# Fitting a nanobody to a mixed surface on YjbR

This site on the YjbR protein from Myxococcota poses two chemical problems at once. Its charged side chains and histidines need polar partners to replace the water that binding strips away, while its prolines, leucines and aromatic rings call for close nonpolar packing. A nanobody must supply both from its framework and its three binding loops, CDR1, CDR2 and CDR3.

None of these nanobodies has been made or assayed; all structures and binding effects are predictions.

Target sequence: MAPRPLEPLDHFIARLRRSAPLTAGAQVRFGGHHFSHAVVVEDGRWRVRPLVLDRARADAFLQERGYFMPENAEDLSEPGDPVVLEADSLEGLIELLRGAKWPMW

Starting nanobody: EVQLLESGGGLVQPGGSLRLSCAASGRTISNYDMAWFRQAPGKERELVSEILTSGFTYYADSVKGRFTISRDNSKNTLYLQMNSLKPEDTAVYYCNAFGSFFGENADYWGQGTLVTVSS

The predicted pose of the binder on its target:
């Protein structure tokens, strides 16, 4: 079976522009068939971070259930380290995205 | 955990239209990449159209311009509007919900609905 299609970069850039400006705590997630990264704004800078499981919430979830449920894992994730891309502006981040390999996950 | 139920299939003449529905229960479809696949007798199952959680829509070349995928999150339902139908569109159509996160997959399938395009 052929691989399922992924979100094209231009489609993501359009979503990102429609989401701007980002408030504190806001994220624009991407990564195709599962979100793997998020764009955030921190200290006035535009950053791409990988998504990782929220350790405290994932540990609590595992203690209660005994296993991860794939359909719930998105709610248990948060932006993590390291910063993959960083720019001083939205347009700067877009230029970095266009210069990166897409998909970058 | 996600249950998918297709409807709207049937017999239609070439050039006709059908609208397929896929009612989902258990979980909201907004958290999944949703797709329509089809399988004709003697052929491998193929991706017809997909709508990603990001909103991106994909269409196989054979259906572009004729089929439109959509979803209504308030009704937890996926649709496929099929216009200008051809005999080559005859197949069982399957609804699919897919999510992948941290190495775990959720991959749910409906039972299918038959579409026959014939004079």

Residues are numbered sequentially along each chain, without an antibody numbering scheme. Each candidate is built from and compared with the incumbent, the best design so far.

## Candidate 1

With arginine in place of Tyr58, the nanobody is expected to be a much weaker binder. The incumbent's CDR2 tyrosine rests against target Pro5, whereas the candidate has no reliable modelled pose. An aromatic face may suit the proline ring better than a flexible, charged chain does. Tyr58 stays.

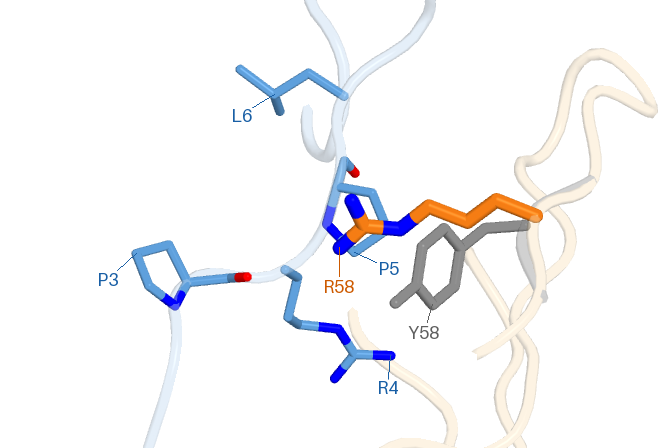
Arginine (orange) in place of binder Tyr58 (gray), overlaid on the incumbent's pose, with target Pro3, Arg4, Pro5 and Leu6 (blue). Throughout, dashed lines are the polar contacts of just the one model drawn; the discussion ignores those that don't recur across predictions.

## Candidate 2

Leucine in place of Glu50 is predicted to impair binding severely. This CDR2 glutamate forms a salt bridge with target Arg4, and the candidate cannot be placed confidently. Leucine is similar in size but uncharged, so it probably leaves the arginine without a counter-charge. Glu50 is kept.

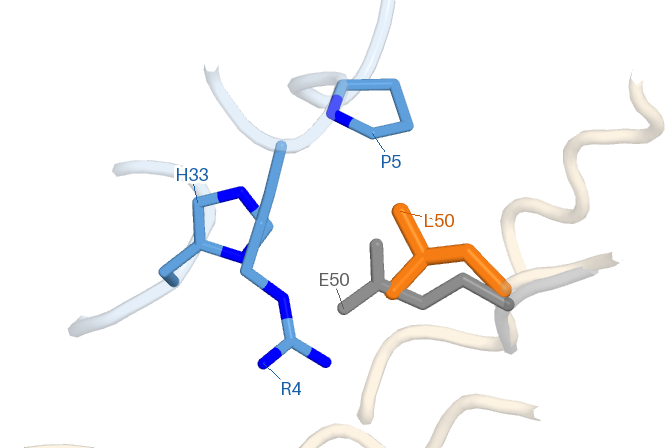
Leucine in place of binder Glu50, on the incumbent's pose, with target Arg4, Pro5 and His33.

## Candidate 3

Tryptophan in place of Glu104 is computed to be favorable. The CDR3 glutamate makes no steady contact, but the tryptophan reaches target Phe68. Nearby, binder Phe101 exchanges target Glu74 for Leu53 and Phe68, and binder Phe102 loses target Leu51. The gain plausibly comes from covering a nonpolar patch with a broad indole ring. This candidate becomes the incumbent.

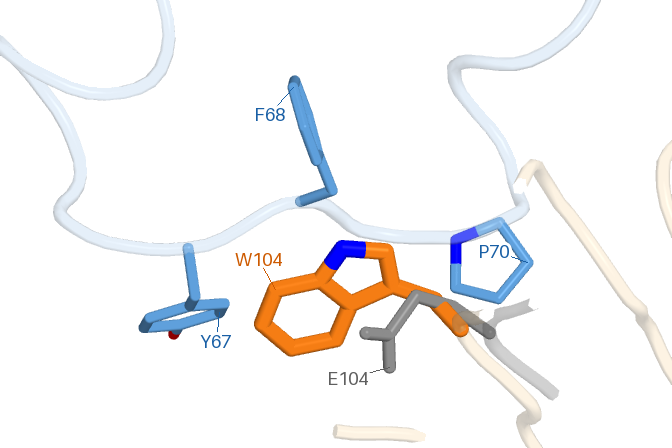
Tryptophan in place of binder Glu104, with target Tyr67, Phe68 and Pro70.

## Candidate 4

With valine in place of Ser54, predicted affinity is far lower. The CDR2 serine lies against target Glu7, Arg15 and Phe35, and in the starting model it hydrogen-bonds to that glutamate. No dependable pose emerges with valine, which suggests that these charged neighbors prefer a hydroxyl to a purely hydrocarbon side chain. The incumbent stands.

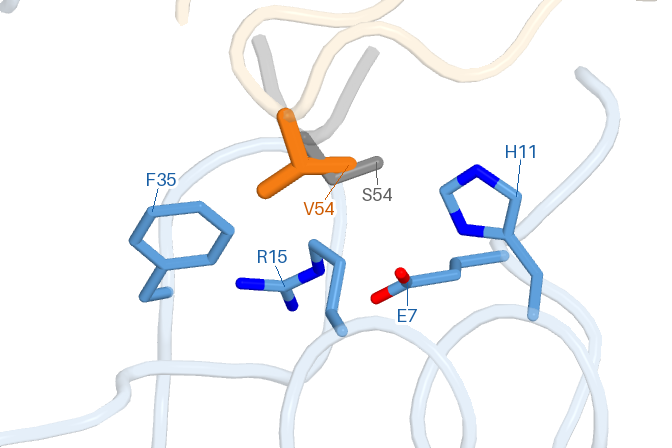
Valine in place of binder Ser54, on the incumbent's pose, with target Glu7, His11, Arg15 and Phe35.

## Candidate 5

This candidate has arginine in place of Asn31, phenylalanine in place of Leu52, threonine in place of Ser54 and tyrosine in place of Phe98. It is expected to be a stronger binder.

In CDR1, Asn31 touches target Glu71 and makes a backbone hydrogen bond to target His34. Arg31 trades that bond for one to the backbone of Glu71, keeps the packing, and forms salt bridges with target Glu74 and Asp75. Its long, positive side chain seems well matched to this acidic helix.

In CDR2, Leu52 meets target Leu6 and Glu7, while the broader Phe52 spans target Pro5, Leu6 and His33. Thr54 keeps the serine's neighbors and hydrogen-bonds to target Glu7. In CDR3, Tyr98 lies against target Arg4 and His33, as the phenylalanine does.

Elsewhere, binder Trp104 gains target Pro70, binder Phe102 regains target Leu51, and binder Phe101 returns from target Leu53 and Phe68 to Glu74. Binder Arg27 also no longer sits close to the like charge of target Arg65. This comparison cannot apportion credit, and all four substitutions pass into the new incumbent.

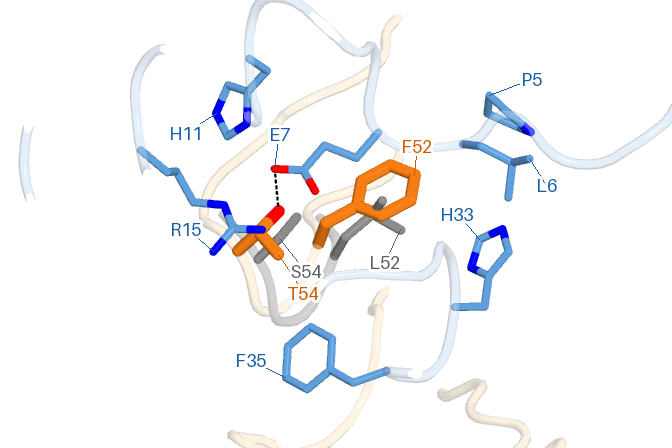
Threonine and phenylalanine in place of binder Ser54 and Leu52, with target Pro5, Leu6, Glu7, Arg15, His33 and Phe35.

## Candidate 6

Valine in place of Phe56, phenylalanine in place of Tyr98, alanine in place of Gly99 and leucine in place of Ala106 are together computed to be highly unfavorable. In the incumbent, Phe56 covers target Pro8 and His11, Tyr98 meets target Arg4 and His33, Gly99 grazes that same His33, and Ala106 has no steady partner. Losing the ring at position 56 may matter, but without a trustworthy pose the cause remains open. None is kept.

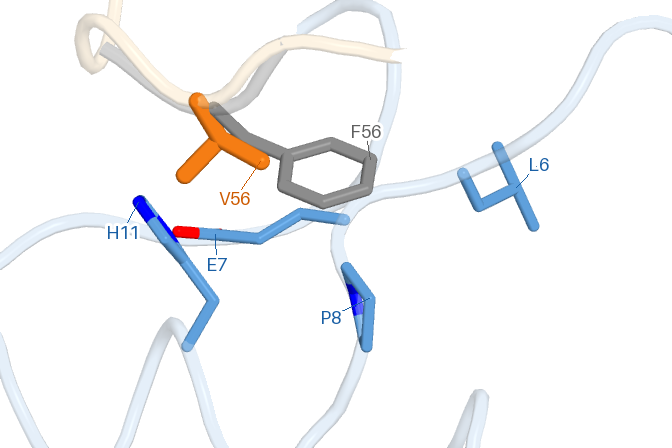
Valine in place of binder Phe56, on the incumbent's pose, with target Leu6, Glu7, Pro8 and His11.

## Candidate 7

Aspartate in place of Thr53 is predicted to impair binding. The CDR2 threonine only brushes target Phe35, while aspartate brings a negative charge near target Glu74. The backbone hydrogen bond from binder Phe56 to target His11 also disappears. Repulsion is a likely cause, since charges interact without touching. Thr53 remains.

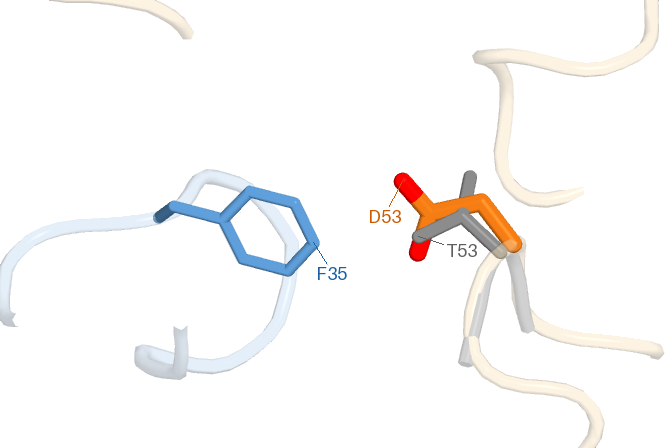
Aspartate in place of binder Thr53, with target Phe35.

## Candidate 8

With leucine in place of Phe52, serine in place of Thr54, phenylalanine in place of Tyr98 and proline in place of Trp104, predicted affinity is much lower. Binder Leu52 gives up target Pro5 and His33 for Glu7. Binder Ser54 loses target Phe35 and the hydrogen bond to Glu7, while position 98 keeps its partners.

Where Trp104 covers target Leu53, Phe68 and Pro70, proline scarcely reaches the last of these. Binder Phe56 also loses its backbone bond to target His11. Poorer packing in both CDR2 and CDR3 probably contributes, and the incumbent is retained.

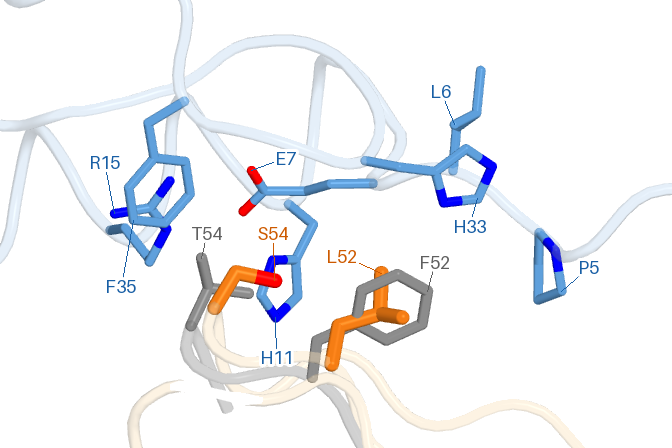
Serine and leucine in place of binder Thr54 and Phe52, with target Pro5, Leu6, Glu7, Arg15, His33 and Phe35.

## Candidate 9

Isoleucine in place of Phe101 leaves predicted affinity about the same. Both side chains contact target His34 and Glu74. Isoleucine adds target Pro70, and binder Trp104 picks up target Arg55. This CDR3 position appears to accept nonpolar bulk without a ring, but with no clear gain, Phe101 stays.

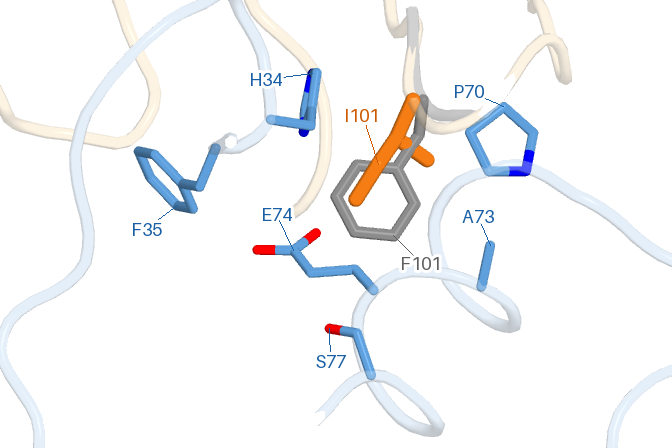
Isoleucine in place of binder Phe101, with target His34, Pro70, Ala73 and Glu74.

## Candidate 10

Tryptophan in place of Ala35, arginine in place of Tyr58, alanine in place of Tyr98 and leucine in place of Phe101 are predicted to impair binding greatly. Binder Ala35 hardly reaches target Arg4, whereas Trp35 presses against Arg4 and His33, the target pair that Ala98 now largely vacates. Binder Arg58 keeps target Pro5 and hydrogen-bonds to the backbone of Leu6. Binder Leu101 adds target Ser36 and Ala73 to the phenylalanine's partners.

However, the pose shifts. Binder Arg27 loses target Met69, binder Phe37 loses target Arg4, and binder Arg31 loses its bond to the target Glu71 backbone. The new contacts apparently fail to repay this disruption, and the candidate is dropped.

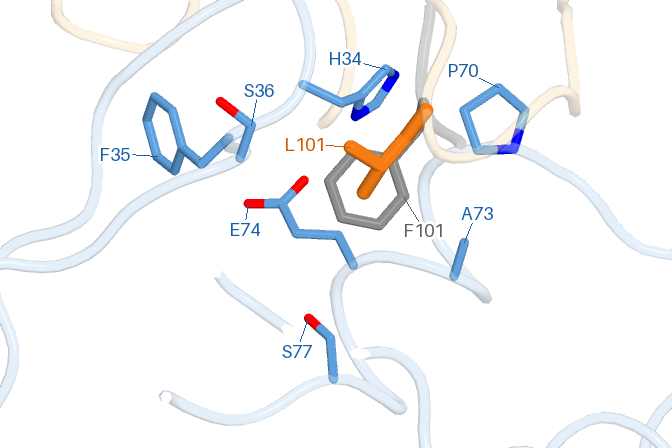
Leucine in place of binder Phe101, with target His34, Ser36, Ala73 and Glu74.

## Candidate 11

A nanobody with lysine in place of Arg31, threonine in place of Tyr32, leucine in place of Phe56 and alanine in place of Ser100 is expected to be a far weaker binder. The incumbent's Arg31 and Tyr32 engage the acidic helix around target Glu71, its Phe56 covers target Pro8 and His11, and its Ser100 backbone bonds to target His33 and His34. Although lysine preserves charge and leucine preserves nonpolar character, no credible pose results, so contacts cannot identify the cause. The incumbent holds.

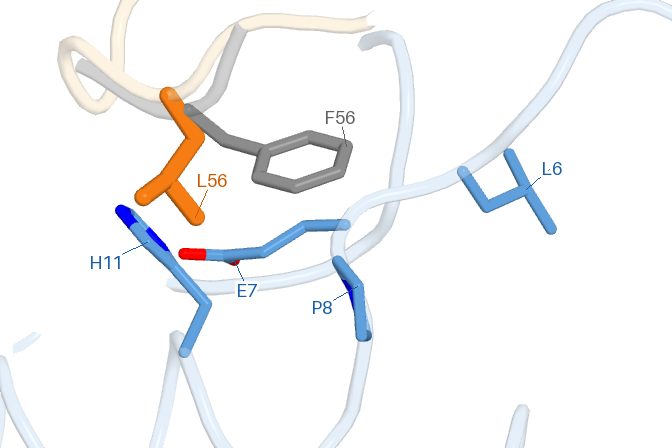
Leucine in place of binder Phe56, on the incumbent's pose, with target Leu6, Glu7, Pro8 and His11.

## Candidate 12

Leucine in place of Phe52, phenylalanine in place of Tyr98, leucine in place of Ser100 and proline in place of Trp104 are computed to be strongly unfavorable. The first three positions all contact target His33 in the incumbent, and the fourth covers the patch around target Phe68. The candidate's placement is uncertain. Proline removes the indole and restricts the backbone, which might also disturb the hydrogen bonds at binder position 100. The set is discarded.

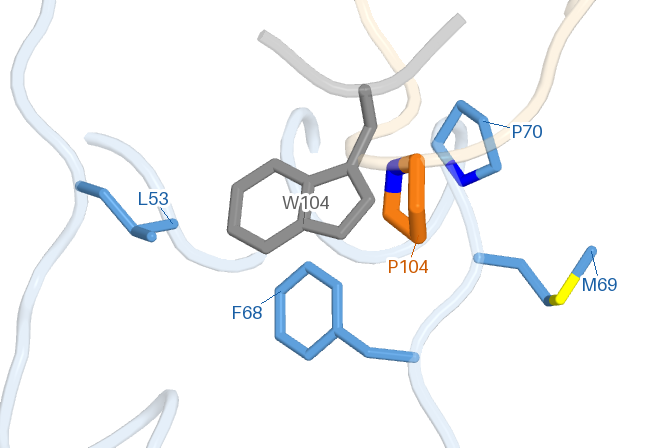
Proline in place of binder Trp104, on the incumbent's pose, with target Leu53, Phe68, Met69 and Pro70.

## Candidate 13

With lysine in place of Arg27, leucine in place of Thr54, serine in place of Phe56 and tyrosine in place of Ala106, predicted affinity is sharply lower. Binder Arg27 normally touches target Met69 and forms a salt bridge with Glu71, while binder Ala106 has no regular contact. CDR2 loses both its hydroxyl for target Glu7 and its ring for target Pro8 and His11. The result agrees with that for valine at position 54, but there is no reliable pose and no substitution is isolated. Nothing carries forward.

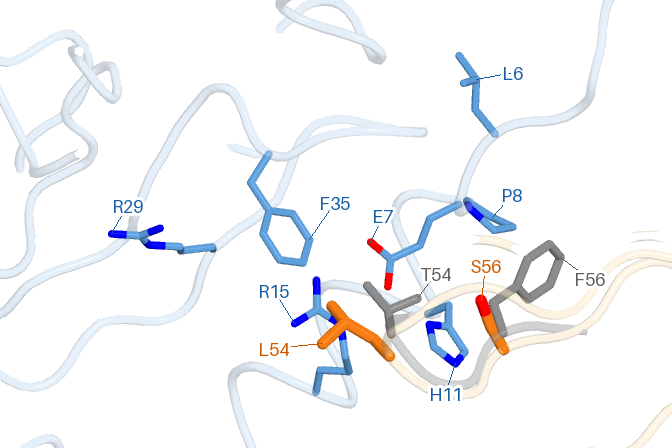
Leucine and serine in place of binder Thr54 and Phe56, on the incumbent's pose, with target Glu7, Pro8, His11 and Arg15.

## Candidate 14

Glutamine in place of Gly55, histidine in place of Gly99, leucine in place of Ser100 and lysine in place of Phe101 are predicted to impair binding severely. The two glycines lightly touch target His11 and His33, respectively. Binder Ser100 bonds backbone to backbone with target His33, and binder Phe101 rests on target His34 and Glu74. Larger side chains may crowd this close approach, though no confident structure is available to check. The incumbent is unchanged.

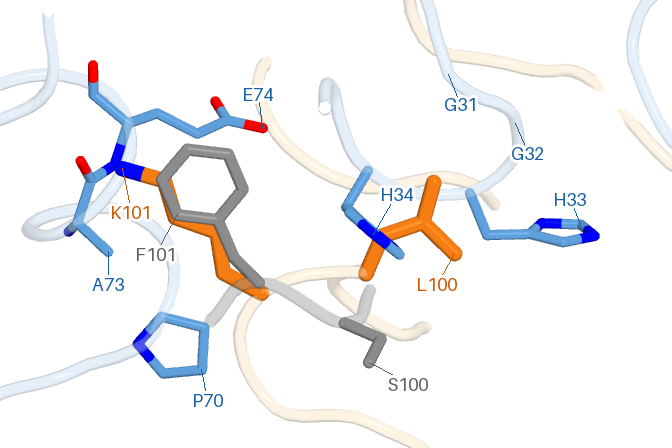
Lysine and leucine in place of binder Phe101 and Ser100, on the incumbent's pose, with target His33, His34, Pro70 and Glu74.

## Candidate 15

With asparagine in place of Asp33, the nanobody is expected to be a much weaker binder. The CDR1 aspartate touches and hydrogen-bonds to target His33, and the candidate finds no convincing pose. Because asparagine has almost the same shape, the carboxylate's charge or its strength as a hydrogen-bond acceptor probably matters. Asp33 is retained.

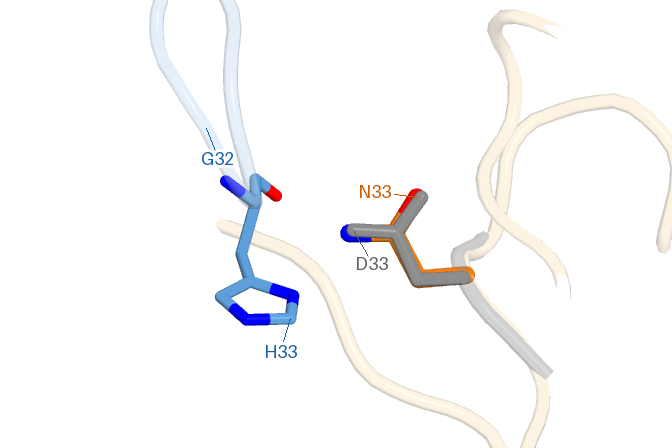
Asparagine in place of binder Asp33, on the incumbent's pose, with target Gly32 and His33.

## Candidate 16

Tryptophan in place of Ala35, now alone, is computed to be highly unfavorable. Alanine just grazes target Arg4, whereas tryptophan contacts target Arg4, Pro5 and His33. In exchange, binder Glu50 loses its salt bridge to that arginine, and binder Phe52 loses the proline and histidine. The indole seems to displace interactions worth more than its own, so Ala35 stays.

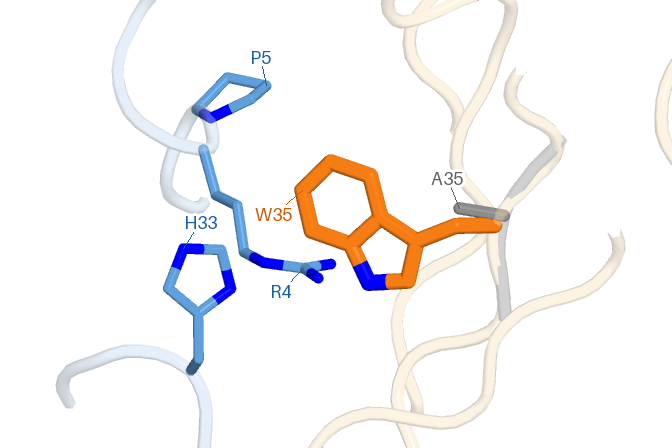
Tryptophan in place of binder Ala35, with target Arg4, Pro5 and His33.

## Candidate 17

Phenylalanine in place of Tyr32 is computed to be roughly neutral. Removing the hydroxyl reduces a hydrogen bond with target Glu71 to a glancing contact. Binder Phe56 also loses its backbone bond to target His11, and binder Phe101 loses target Glu74. The tyrosine's bond may be dispensable because binder Arg27 and Arg31 already engage the same glutamate. The incumbent keeps Tyr32.

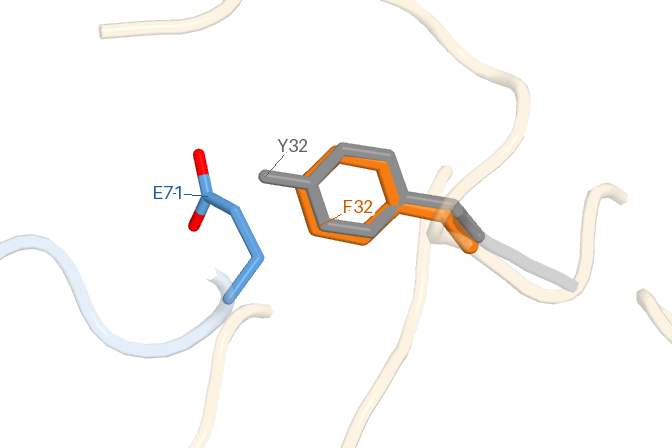
Phenylalanine in place of binder Tyr32, with target Glu71.

## Candidate 18

With serine in place of Thr54, predicted affinity is lower. Both residues hydrogen-bond to target Glu7 and touch Arg15, but serine loses the packing against target Glu7 and Phe35. This isolates threonine's extra methyl group, which appears to fill useful space beside the hydroxyl. Thr54 is kept.

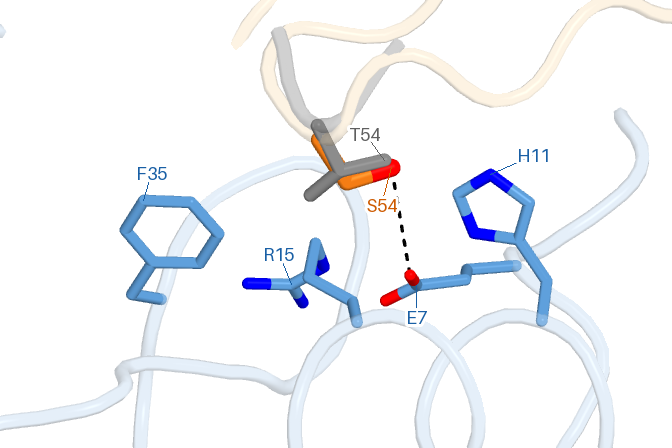
Serine in place of binder Thr54, with target Glu7, His11, Arg15 and Phe35.

## What this target wants from a binder

The best design overall is candidate 5, which differs from the start by Arg31, Phe52, Thr54, Tyr98 and Trp104. Its predicted affinity is higher than the starting nanobody's, and its interface is modelled with moderate confidence.

Final sequence: EVQLLESGGGLVQPGGSLRLSCAASGRTISRYDMAWFRQAPGKERELVSEIFTTGFTYYADSVKGRFTISRDNSKNTLYLQMNSLKPEDTAVYYCNAYGSFFGWNADYWGQGTLVTVSS

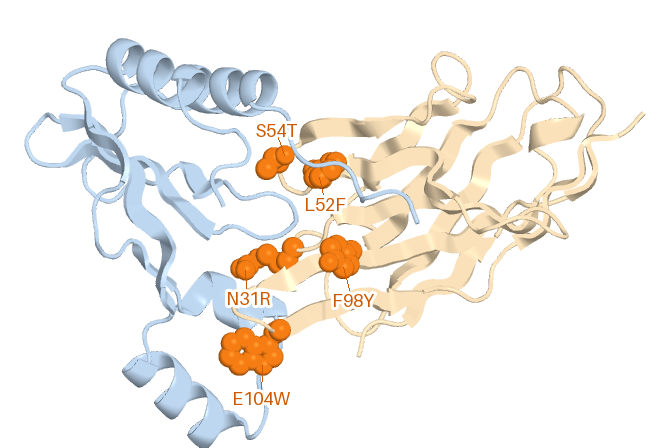
The final complex, with the target pale blue, the binder pale orange and side chains that differ from the start as orange spheres.

The predictions favor carboxylates at binder positions 33 and 50, facing target His33 and Arg4, respectively. At position 54 they favor threonine, which offers target Glu7 a hydroxyl and adds packing against Phe35. Binder Arg27 and Arg31 complement the target's acidic helix, although neither is varied alone.

For nonpolar packing, they favor binder Tyr58 against target Pro5 and binder Trp104 over target Leu53, Phe68 and Pro70. The binder's rings at 52, 56, 98 and 102 and its backbone at 100 also carry the modelled interface, with their separate contributions unresolved. Position 101 tolerates isoleucine, and position 32 tolerates phenylalanine.

The predictions argue against neutralizing either carboxylate, removing the hydroxyl at binder position 54, putting negative charge at 53 or crowding 35 with a large ring. They favor added bulk where it reaches uncovered nonpolar surface and leaves the salt bridge to target Arg4 intact.